# Designing a minibinder against UPF0201 protein BA066_04495

This site on UPF0201 protein BA066_04495, from the TACK group, poses a problem of mixed chemistry. It is built largely from loops, where aromatic rings, prolines and methionine lie among charged side chains and exposed backbone. A binder has to cover the greasy surfaces without stranding the polar groups beside them.

Target sequence: MRGKCGRHAQGLLPEDGSPTTTGGDRGILGEEVPGLGLDNRLSLRVVLEAEVYPTEDERRVMQAMKTIVPFSEEVDDVEVLEGPVKLIRVRKEGHDSLSKLRSSLRNNRVLDTARSLLLSKRGEIRPLRFHKQAAMVGRINLVDDEEFSPMGAIVLRIEYEGDPTILADWLAPKTERGRPVGEATLQDLLRGRREVSNI

Starting minibinder, 85 residues: MSEEEREEIKEAIVEVLEESYEEGLLNPSSRRLSAEVLMRILEKLEEKGFAEDGFSSADDDPEAYEEVHQILEGALKDFVEEKRQ

Computed backbone of the complex, before any changes:
């Protein structure tokens, strides 16, 4: 296990270059540690992309992207791919990257729309697309791939190891009479399964 | 912005779309525009006295920014539907 960490113990001590290393292919004991029930947490990754046309300002497009998923150029993985149309690509990990969007979908009462765009008919995760010009003014407007976006949309791809319906039940649950129903909890999302209920 | 300004902006955009289509720069099945066609639109709007800030940036007048882009999206949609006939 071994991880490595350890030293680990990791875990709560400053790492000082000793060793631990990393190293190697693993294992041993060493460090039975705080594996909370979090040992089995499924990964969730976010890729956020938008194009920058020569008629647009790169910094303003980044600001529009932050309306959807907050990020910092200083600490997050942000690439700008050059060309006649630039591409800004942001990669983030963890469900926290979606916390603002999750709240915004509820506040704007667009959960049903978001869910229908997020899941294919076969239950696969689809990219969500957002109107870039609306995001420039701080608004979240979901678009489908048949709507006109002359300068492209902001595209959010979510890569989740678990059942896509659990992601959808957490991010964009079904509604009844305007209220979310059947929501997955954060624990359900991180574990990749719903708790068994006696009810 | 005034209804007269909206119509003048729309006419300028449609003119560029027609010219670009005749030059083979515009795919009438596409919901996207190339960088070249968008630059032509910007130049045309500037020639007609519309500030490029209303097309390029929301900072000074976010309502005008949204209105100009709504006009562009509508003009492109109408153009594509017309050329399908």
């Amino acid at each position: 296990m071994r991880g490595k960490c350890g030293r680990h113990a990791q875990g709560l001590l400053p790492e000082d270059g000793s060793p631990t290393t990393t190293g190697g292919d693993r294992g041993i004991l060493g460090e039975e540690v705080p594996g909370l029930g979090l040992d089995n947490r499924l990964s969730l990754r976010v890729v956020l992309e938008a194009e920058v046309y020569p008629t647009e300002d790169e910094r303003r497009v980044m600001q529009a992207m932050k309306t959807i998923v907050p990020f910092s150029e200083e600490v997050d993985d942000v690439e700008v791919l050059e060309g006649p149309v630039k591409l800004i690509r942001v990669r983030k990990e963890g469900h926290d990257s979606l916390s603002k969007l999750r709240s915004s979908l509820r506040n704007n009462r667009v959960l049903d729309t978001a869910r229908s765009l997020l899941l294919s008919k076969r239950g696969e995760i689809r990219p969500l697309r957002f109107h870039k010009q609306a995001a420039m003014v701080g608004r979240i407007n979901l678009v489908d791939d048949e709507e006109f976006s002359p300068m492209g949309a902001i595209v959010l791809r979510i890569e989740y190891e678990g059942d896509p319906t659990i992601l959808a039940d957490w991010l964009a649950p079904k509604t009844e009479r305007g209220r979310p129903v059947g929501e997955a909890t954060l624990q359900d999302l991180l574990r990749g399964r719903r708790e068994v209920s006696n009810i | 912005m005034s209804e007269e300004e909206r119509e003048e902006i729309k006419e300028a955009i449609v003119e560029v779309l027609e010219e670009s289509y005749e030059e083979g720069l515009l795919n009438p099945s596409s919901r996207r525009l190339s960088a070249e066609v968008l630059m032509r639109i910007l130049e045309k709007l500037e020639e007609k006295g519309f500030a490029e800030d209303g097309f390029s940036s929301a900072d000074d007048d976010p309502e005008a920014y949204e209105e100009v882009h709504q006009i562009l999206e509508g003009a492109l949609k109408d153009f594509v539907e017309e050329k399908r006939q």

All structures and binding outcomes here are computed, with none measured in the laboratory. Each round makes one or two substitutions in the running best, which begins as the starting design.

## Round 1: Asp59 and Glu66

If we introduce glutamate in place of Asp59 and phenylalanine in place of Glu66, we see much looser predicted binding. The binder's loop residue Asp59 forms a salt bridge with target Arg60, which the longer glutamate only grazes. In helix 4, Glu66 pairs with target Arg139 and rests against Val137, whereas phenylalanine meets target Ala134 instead. Binder Leu33 also loses its backbone hydrogen bond to target Tyr53. The missing charge pairs are a plausible cause, though neither substitution is tested alone. Both are dropped.

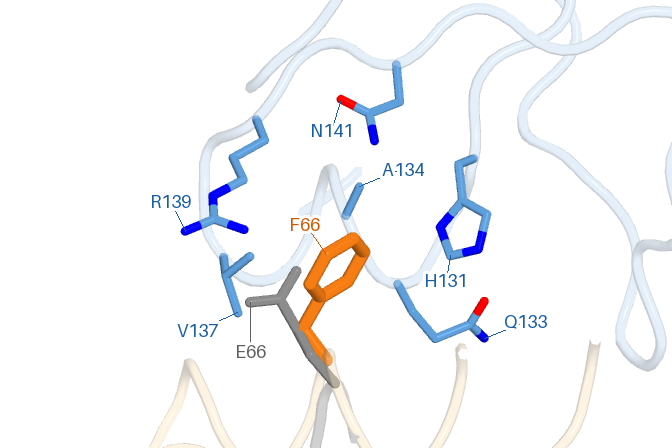
Phenylalanine (orange) in place of Glu66 (gray), with target residues including Ala134, Val137 and Arg139 in blue. In every panel, a dashed line is a polar contact in that particular model; some don't hold up in repeat predictions, and the text doesn't count them.

## Round 2: Ser57

With arginine in place of Ser57, the design likely ranks far below the running best as a binder. This loop serine hydrogen-bonds to target Arg60, and after the substitution the binder cannot be placed reliably. A bulky cation beside another arginine probably brings repulsion and crowding. Serine stays.

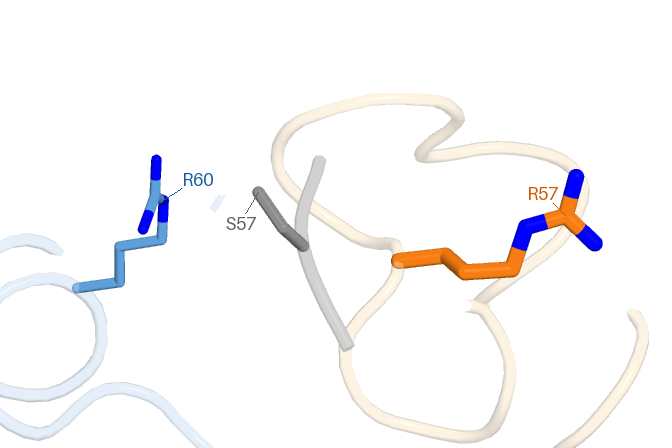
Arginine in place of Ser57, with target Arg60.

## Round 3: Lys77

Given tyrosine in place of Lys77, the model expects greatly diminished binding. In helix 4, the lysine lies against target Phe148. An aromatic partner might seem to suit that ring, but the variant yields no trustworthy complex, so contacts cannot explain the loss. Lysine is retained.

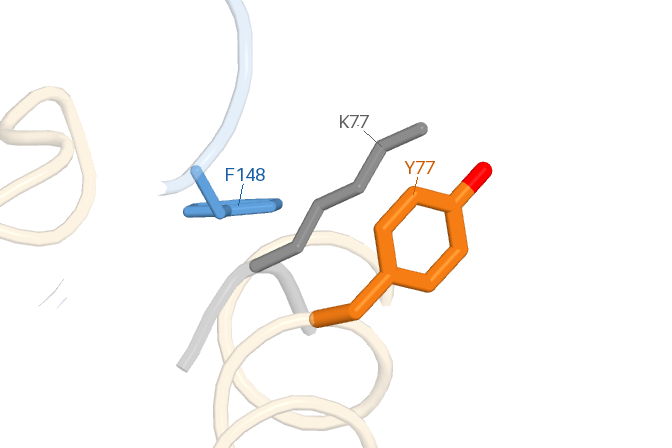
Tyrosine in place of Lys77, with target Phe148.

## Round 4: Leu38 and Leu42

If we introduce glutamate in place of Leu38 and alanine in place of Leu42, modelled binding becomes far looser. In helix 2, Leu38 covers target Tyr53 and Met151, while Leu42 touches target Thr55. The replacements keep those partners, and glutamate also reaches target Pro54 and hydrogen-bonds to Thr55. Nearby contacts shift, some gained and some lost. Burying a charge or shrinking a hydrophobic side chain may cost more than the new bond returns. Neither substitution is kept.

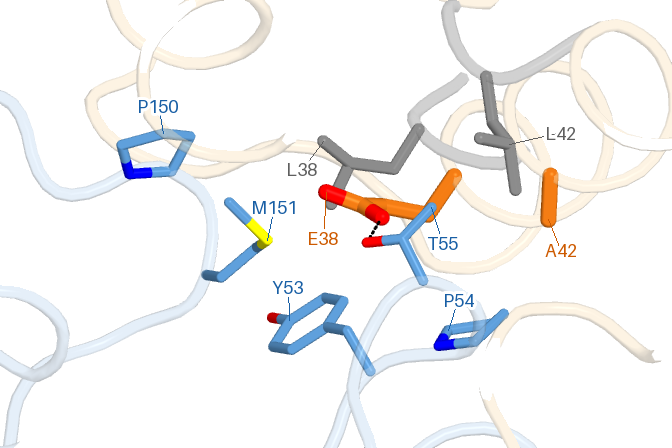
Glutamate in place of Leu38 and alanine in place of Leu42, with target Tyr53, Pro54, Thr55 and Met151.

## Round 5: Leu72

With isoleucine in place of Leu72, the binder is predicted to fall far below the running best. This helix 4 position switches from target Pro150 to Met151. Elsewhere, binder Met39 and Leu42 leave target Thr55, although other contacts appear. Branching closer to the backbone may disturb the fit of the helices, even with size and hydrophobicity conserved. Leucine stays.

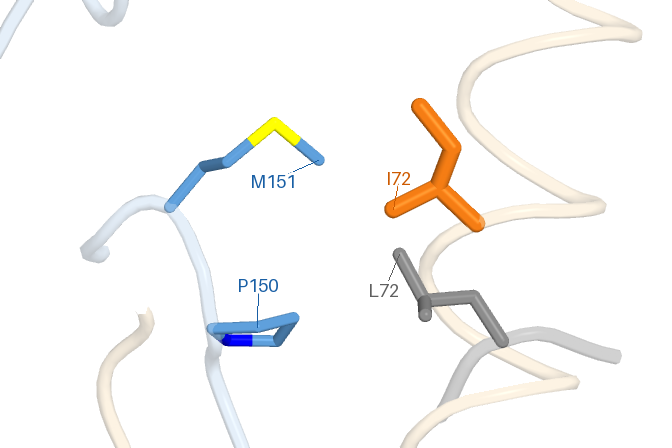
Isoleucine in place of Leu72, with target Pro150 and Met151.

## Round 6: Arg32 and Glu73

Given threonine in place of Arg32 and methionine in place of Glu73, expected binding is sharply diminished. From a binder loop, Arg32 forms a salt bridge with target Glu51 and a hydrogen bond with Tyr53. Glu73, in helix 4, hydrogen-bonds to target His131 and leans on Pro150. The variant has no dependable bound arrangement, and removing either charge could be responsible. Both substitutions are discarded.

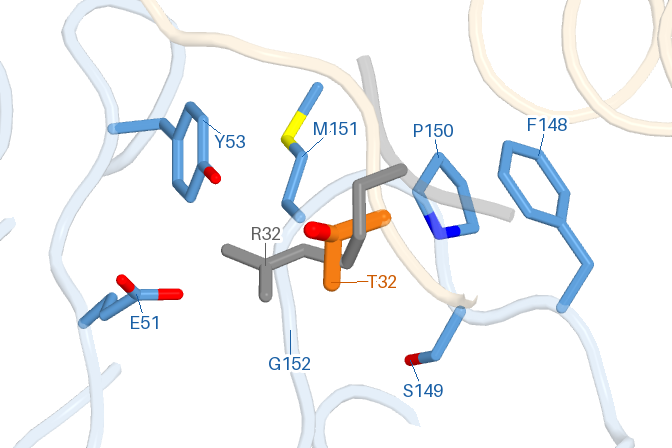
Threonine in place of Arg32, with target Glu51, Tyr53 and Gly152.

## Round 7: Tyr65 and Glu73

If we introduce leucine in place of Tyr65 and lysine in place of Glu73, the prediction is much looser binding. The helix 4 tyrosine lies across target Gln133 and Met136. Leucine offers less surface there, while lysine reverses the charge facing target His131. Either could hurt, but the binder's placement is too uncertain to show new contacts. The running best stands.

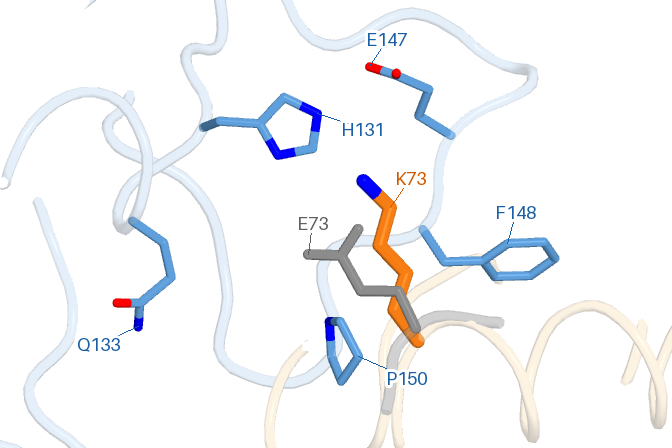
Lysine in place of Glu73, with target His131, Gln133 and Pro150.

## Round 8: Glu73

With glutamine in place of Glu73, the design likely ranks far below the running best as a binder. Glutamine has nearly the same shape and could in principle still hydrogen-bond to target His131, yet no convincing complex emerges. This suggests that the carboxylate itself matters, which also fits the results with methionine and lysine. Glutamate is retained.

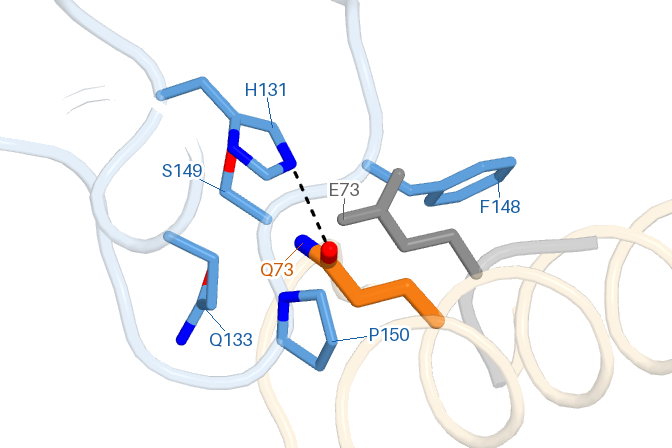
Glutamine in place of Glu73, with target His131 and Pro150.

## Round 9: Phe55

Given methionine in place of Phe55, the model expects severely diminished binding. The binder's helix 3 phenylalanine sits against target Thr55 and Met151. Its replacement finds no consistent partner on the target, and binder Ser57 no longer rests against target Arg60. A rigid ring probably fills this space in a way that a flexible chain cannot. Phenylalanine stays.

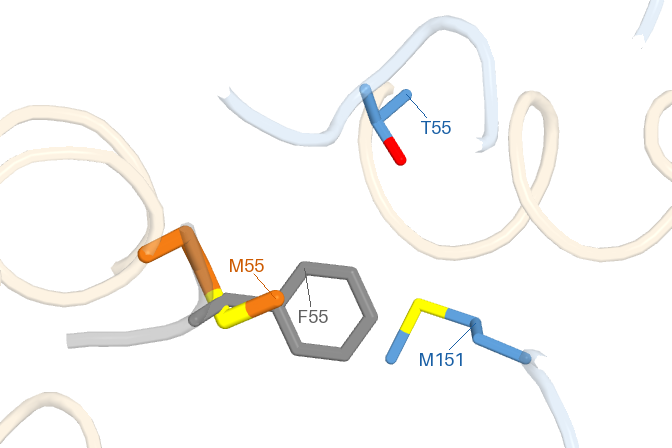
Methionine in place of binder Phe55, with target Thr55 and Met151.

## Round 10: Arg31 and Ser56

If we introduce tryptophan in place of Arg31 and asparagine in place of Ser56, computed binding is far looser. Both original residues hydrogen-bond to the target's backbone, the loop arginine at Glu146 and the helix 3 serine at Thr55. Such bonds depend on precise reach, which either replacement might upset, but there is no reliable structure to confirm this. Neither is carried forward.

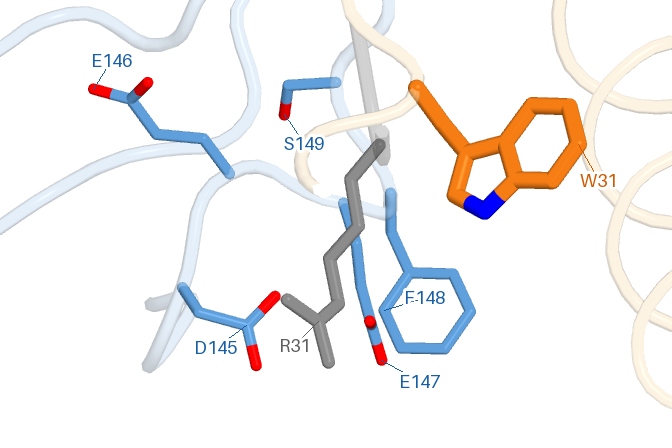
Tryptophan in place of Arg31, with the target loop from Asp145 to Ser149.

## Round 11: Arg32

With histidine in place of Arg32, the binder is predicted to rank far below the running best. Its position on the target becomes uncertain. Histidine is shorter than arginine and mostly neutral, so it probably cannot sustain the salt bridge to target Glu51. Arginine stays.

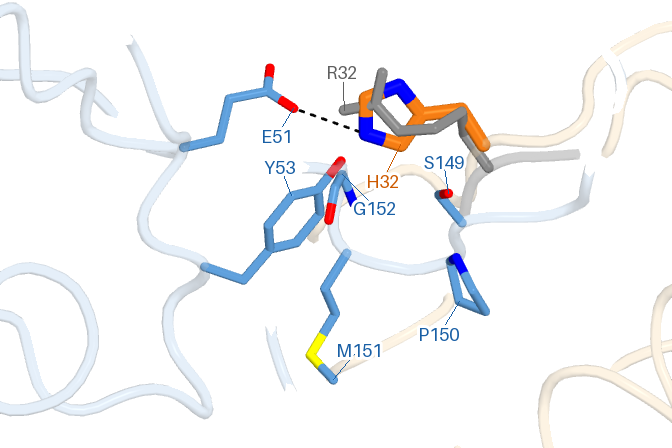
Histidine in place of Arg32, with target Glu51, Tyr53 and Gly152.

## Round 12: Ala58

Given proline in place of Ala58, the model expects improved binding. The loop alanine only brushes target Val137, whereas proline settles against both Met136 and Val137. Its ring adds nonpolar surface and may also stiffen the loop between binder Ser57 and Asp59, which face target Arg60. This design becomes the running best.

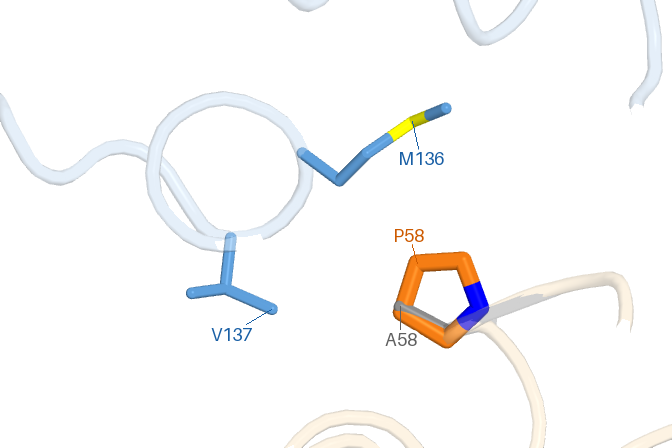
Proline in place of Ala58, with target Met136 and Val137.

## Round 13: Asp59 and Leu76

If we introduce asparagine in place of Asp59 and lysine in place of Leu76, we see much looser predicted binding. Asparagine removes the charge that pairs with target Arg60, and lysine puts a charge where the helix 4 leucine covers target Phe148 and Pro150. Both are plausible liabilities, but they arrive together and give no credible docked structure. Both are dropped.

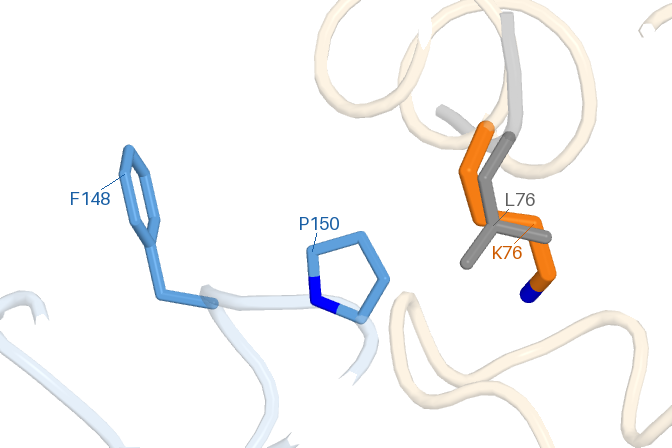
Lysine in place of Leu76, with target Phe148 and Pro150.

## Round 14: Arg32

With lysine in place of Arg32, the design likely ranks alongside the running best as a binder. Lysine keeps the salt bridge to target Glu51 and the contact with Gly152, but gives up the hydrogen bond to Tyr53. Binder Arg31 gains a backbone hydrogen bond with target Ser149, which may compensate. Set beside threonine and histidine, this suggests that a long, positive side chain is the main requirement. The running best keeps arginine.

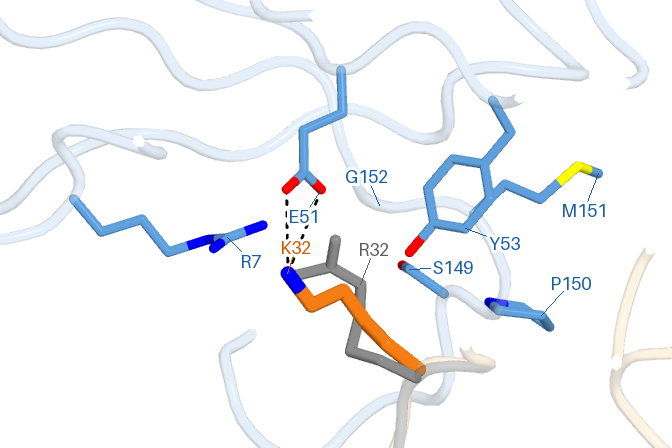
Lysine in place of Arg32, with target Glu51, Tyr53 and Gly152.

## Round 15: Leu38 and Ser57

Given isoleucine in place of Leu38 and asparagine in place of Ser57, the model expects greatly improved binding. Isoleucine preserves the contacts with target Tyr53 and Met151 and adds Thr55, without the charge that glutamate brings. Ser57 only skims target Arg60 in the running best, whereas asparagine lies against it and forms a hydrogen bond, perhaps because it adds reach without arginine's positive charge. Binder Pro62 also gains contact with target Val137. Neither substitution can be credited alone, and both are kept.

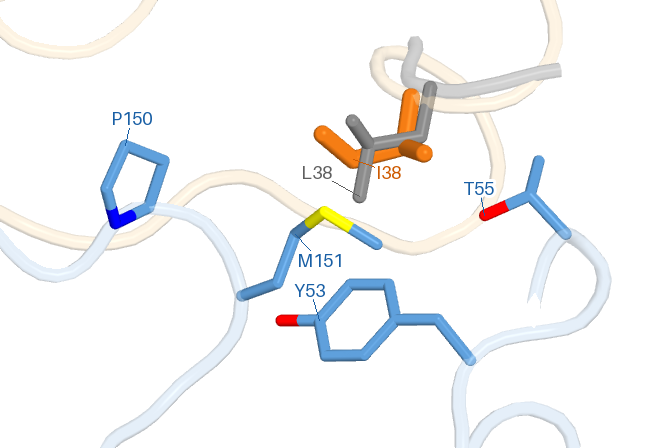
Isoleucine in place of Leu38, with target Tyr53, Thr55 and Met151.

## The resulting design

The best design overall carries Ile38, Asn57 and Pro58. It is predicted to bind far better than the start, and its interface is modelled with confidence.

Final sequence: MSEEEREEIKEAIVEVLEESYEEGLLNPSSRRLSAEVIMRILEKLEEKGFAEDGFSNPDDDPEAYEEVHQILEGALKDFVEEKRQ

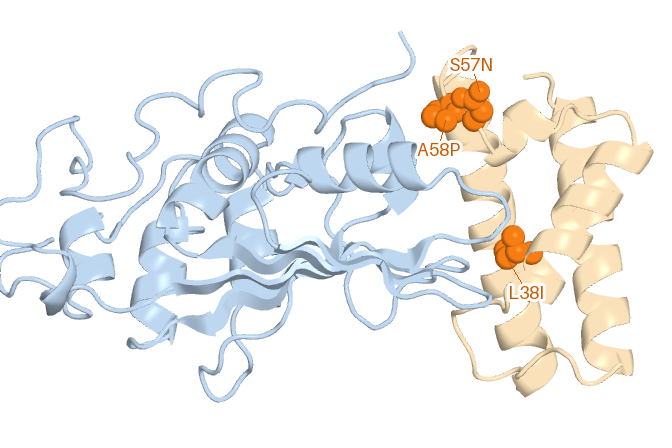
The whole final complex, with the target in pale blue, the binder in pale orange and the substituted side chains as orange spheres.

## What this target wants

The predictions favor closely fitted nonpolar side chains over the target's loops. Binder Ile38, Leu42 and Phe55 together cover target Tyr53, Thr55 and Met151, while binder Leu33, Leu72, Leu76, Lys77 and Val80 cover target Phe148 and Pro150. Shape appears to matter, with phenylalanine preferred at binder position 55 and leucine at 72. Proline is favored at 58, although its direct contacts do not persist in the final complex, so its value may lie in shaping the loop.

Around that surface, the predictions favor matched polar partners: a long cation at binder position 32 for target Glu51, and glutamate at 73 for target His131. A compact, neutral hydrogen-bonding residue at 57 appears to suit target Arg60. Evidence from paired substitutions, which is less decisive, supports keeping binder Asp59 and Glu66 opposite target Arg60 and Arg139, along with binder Arg31, Ser56 and Tyr65.

The predictions argue against neutralizing binder Glu73, placing arginine beside target Arg60, putting tyrosine at binder position 77 and, more tentatively, introducing charge at 38 or 76. Even a conservative substitution can carry a large predicted cost at this site.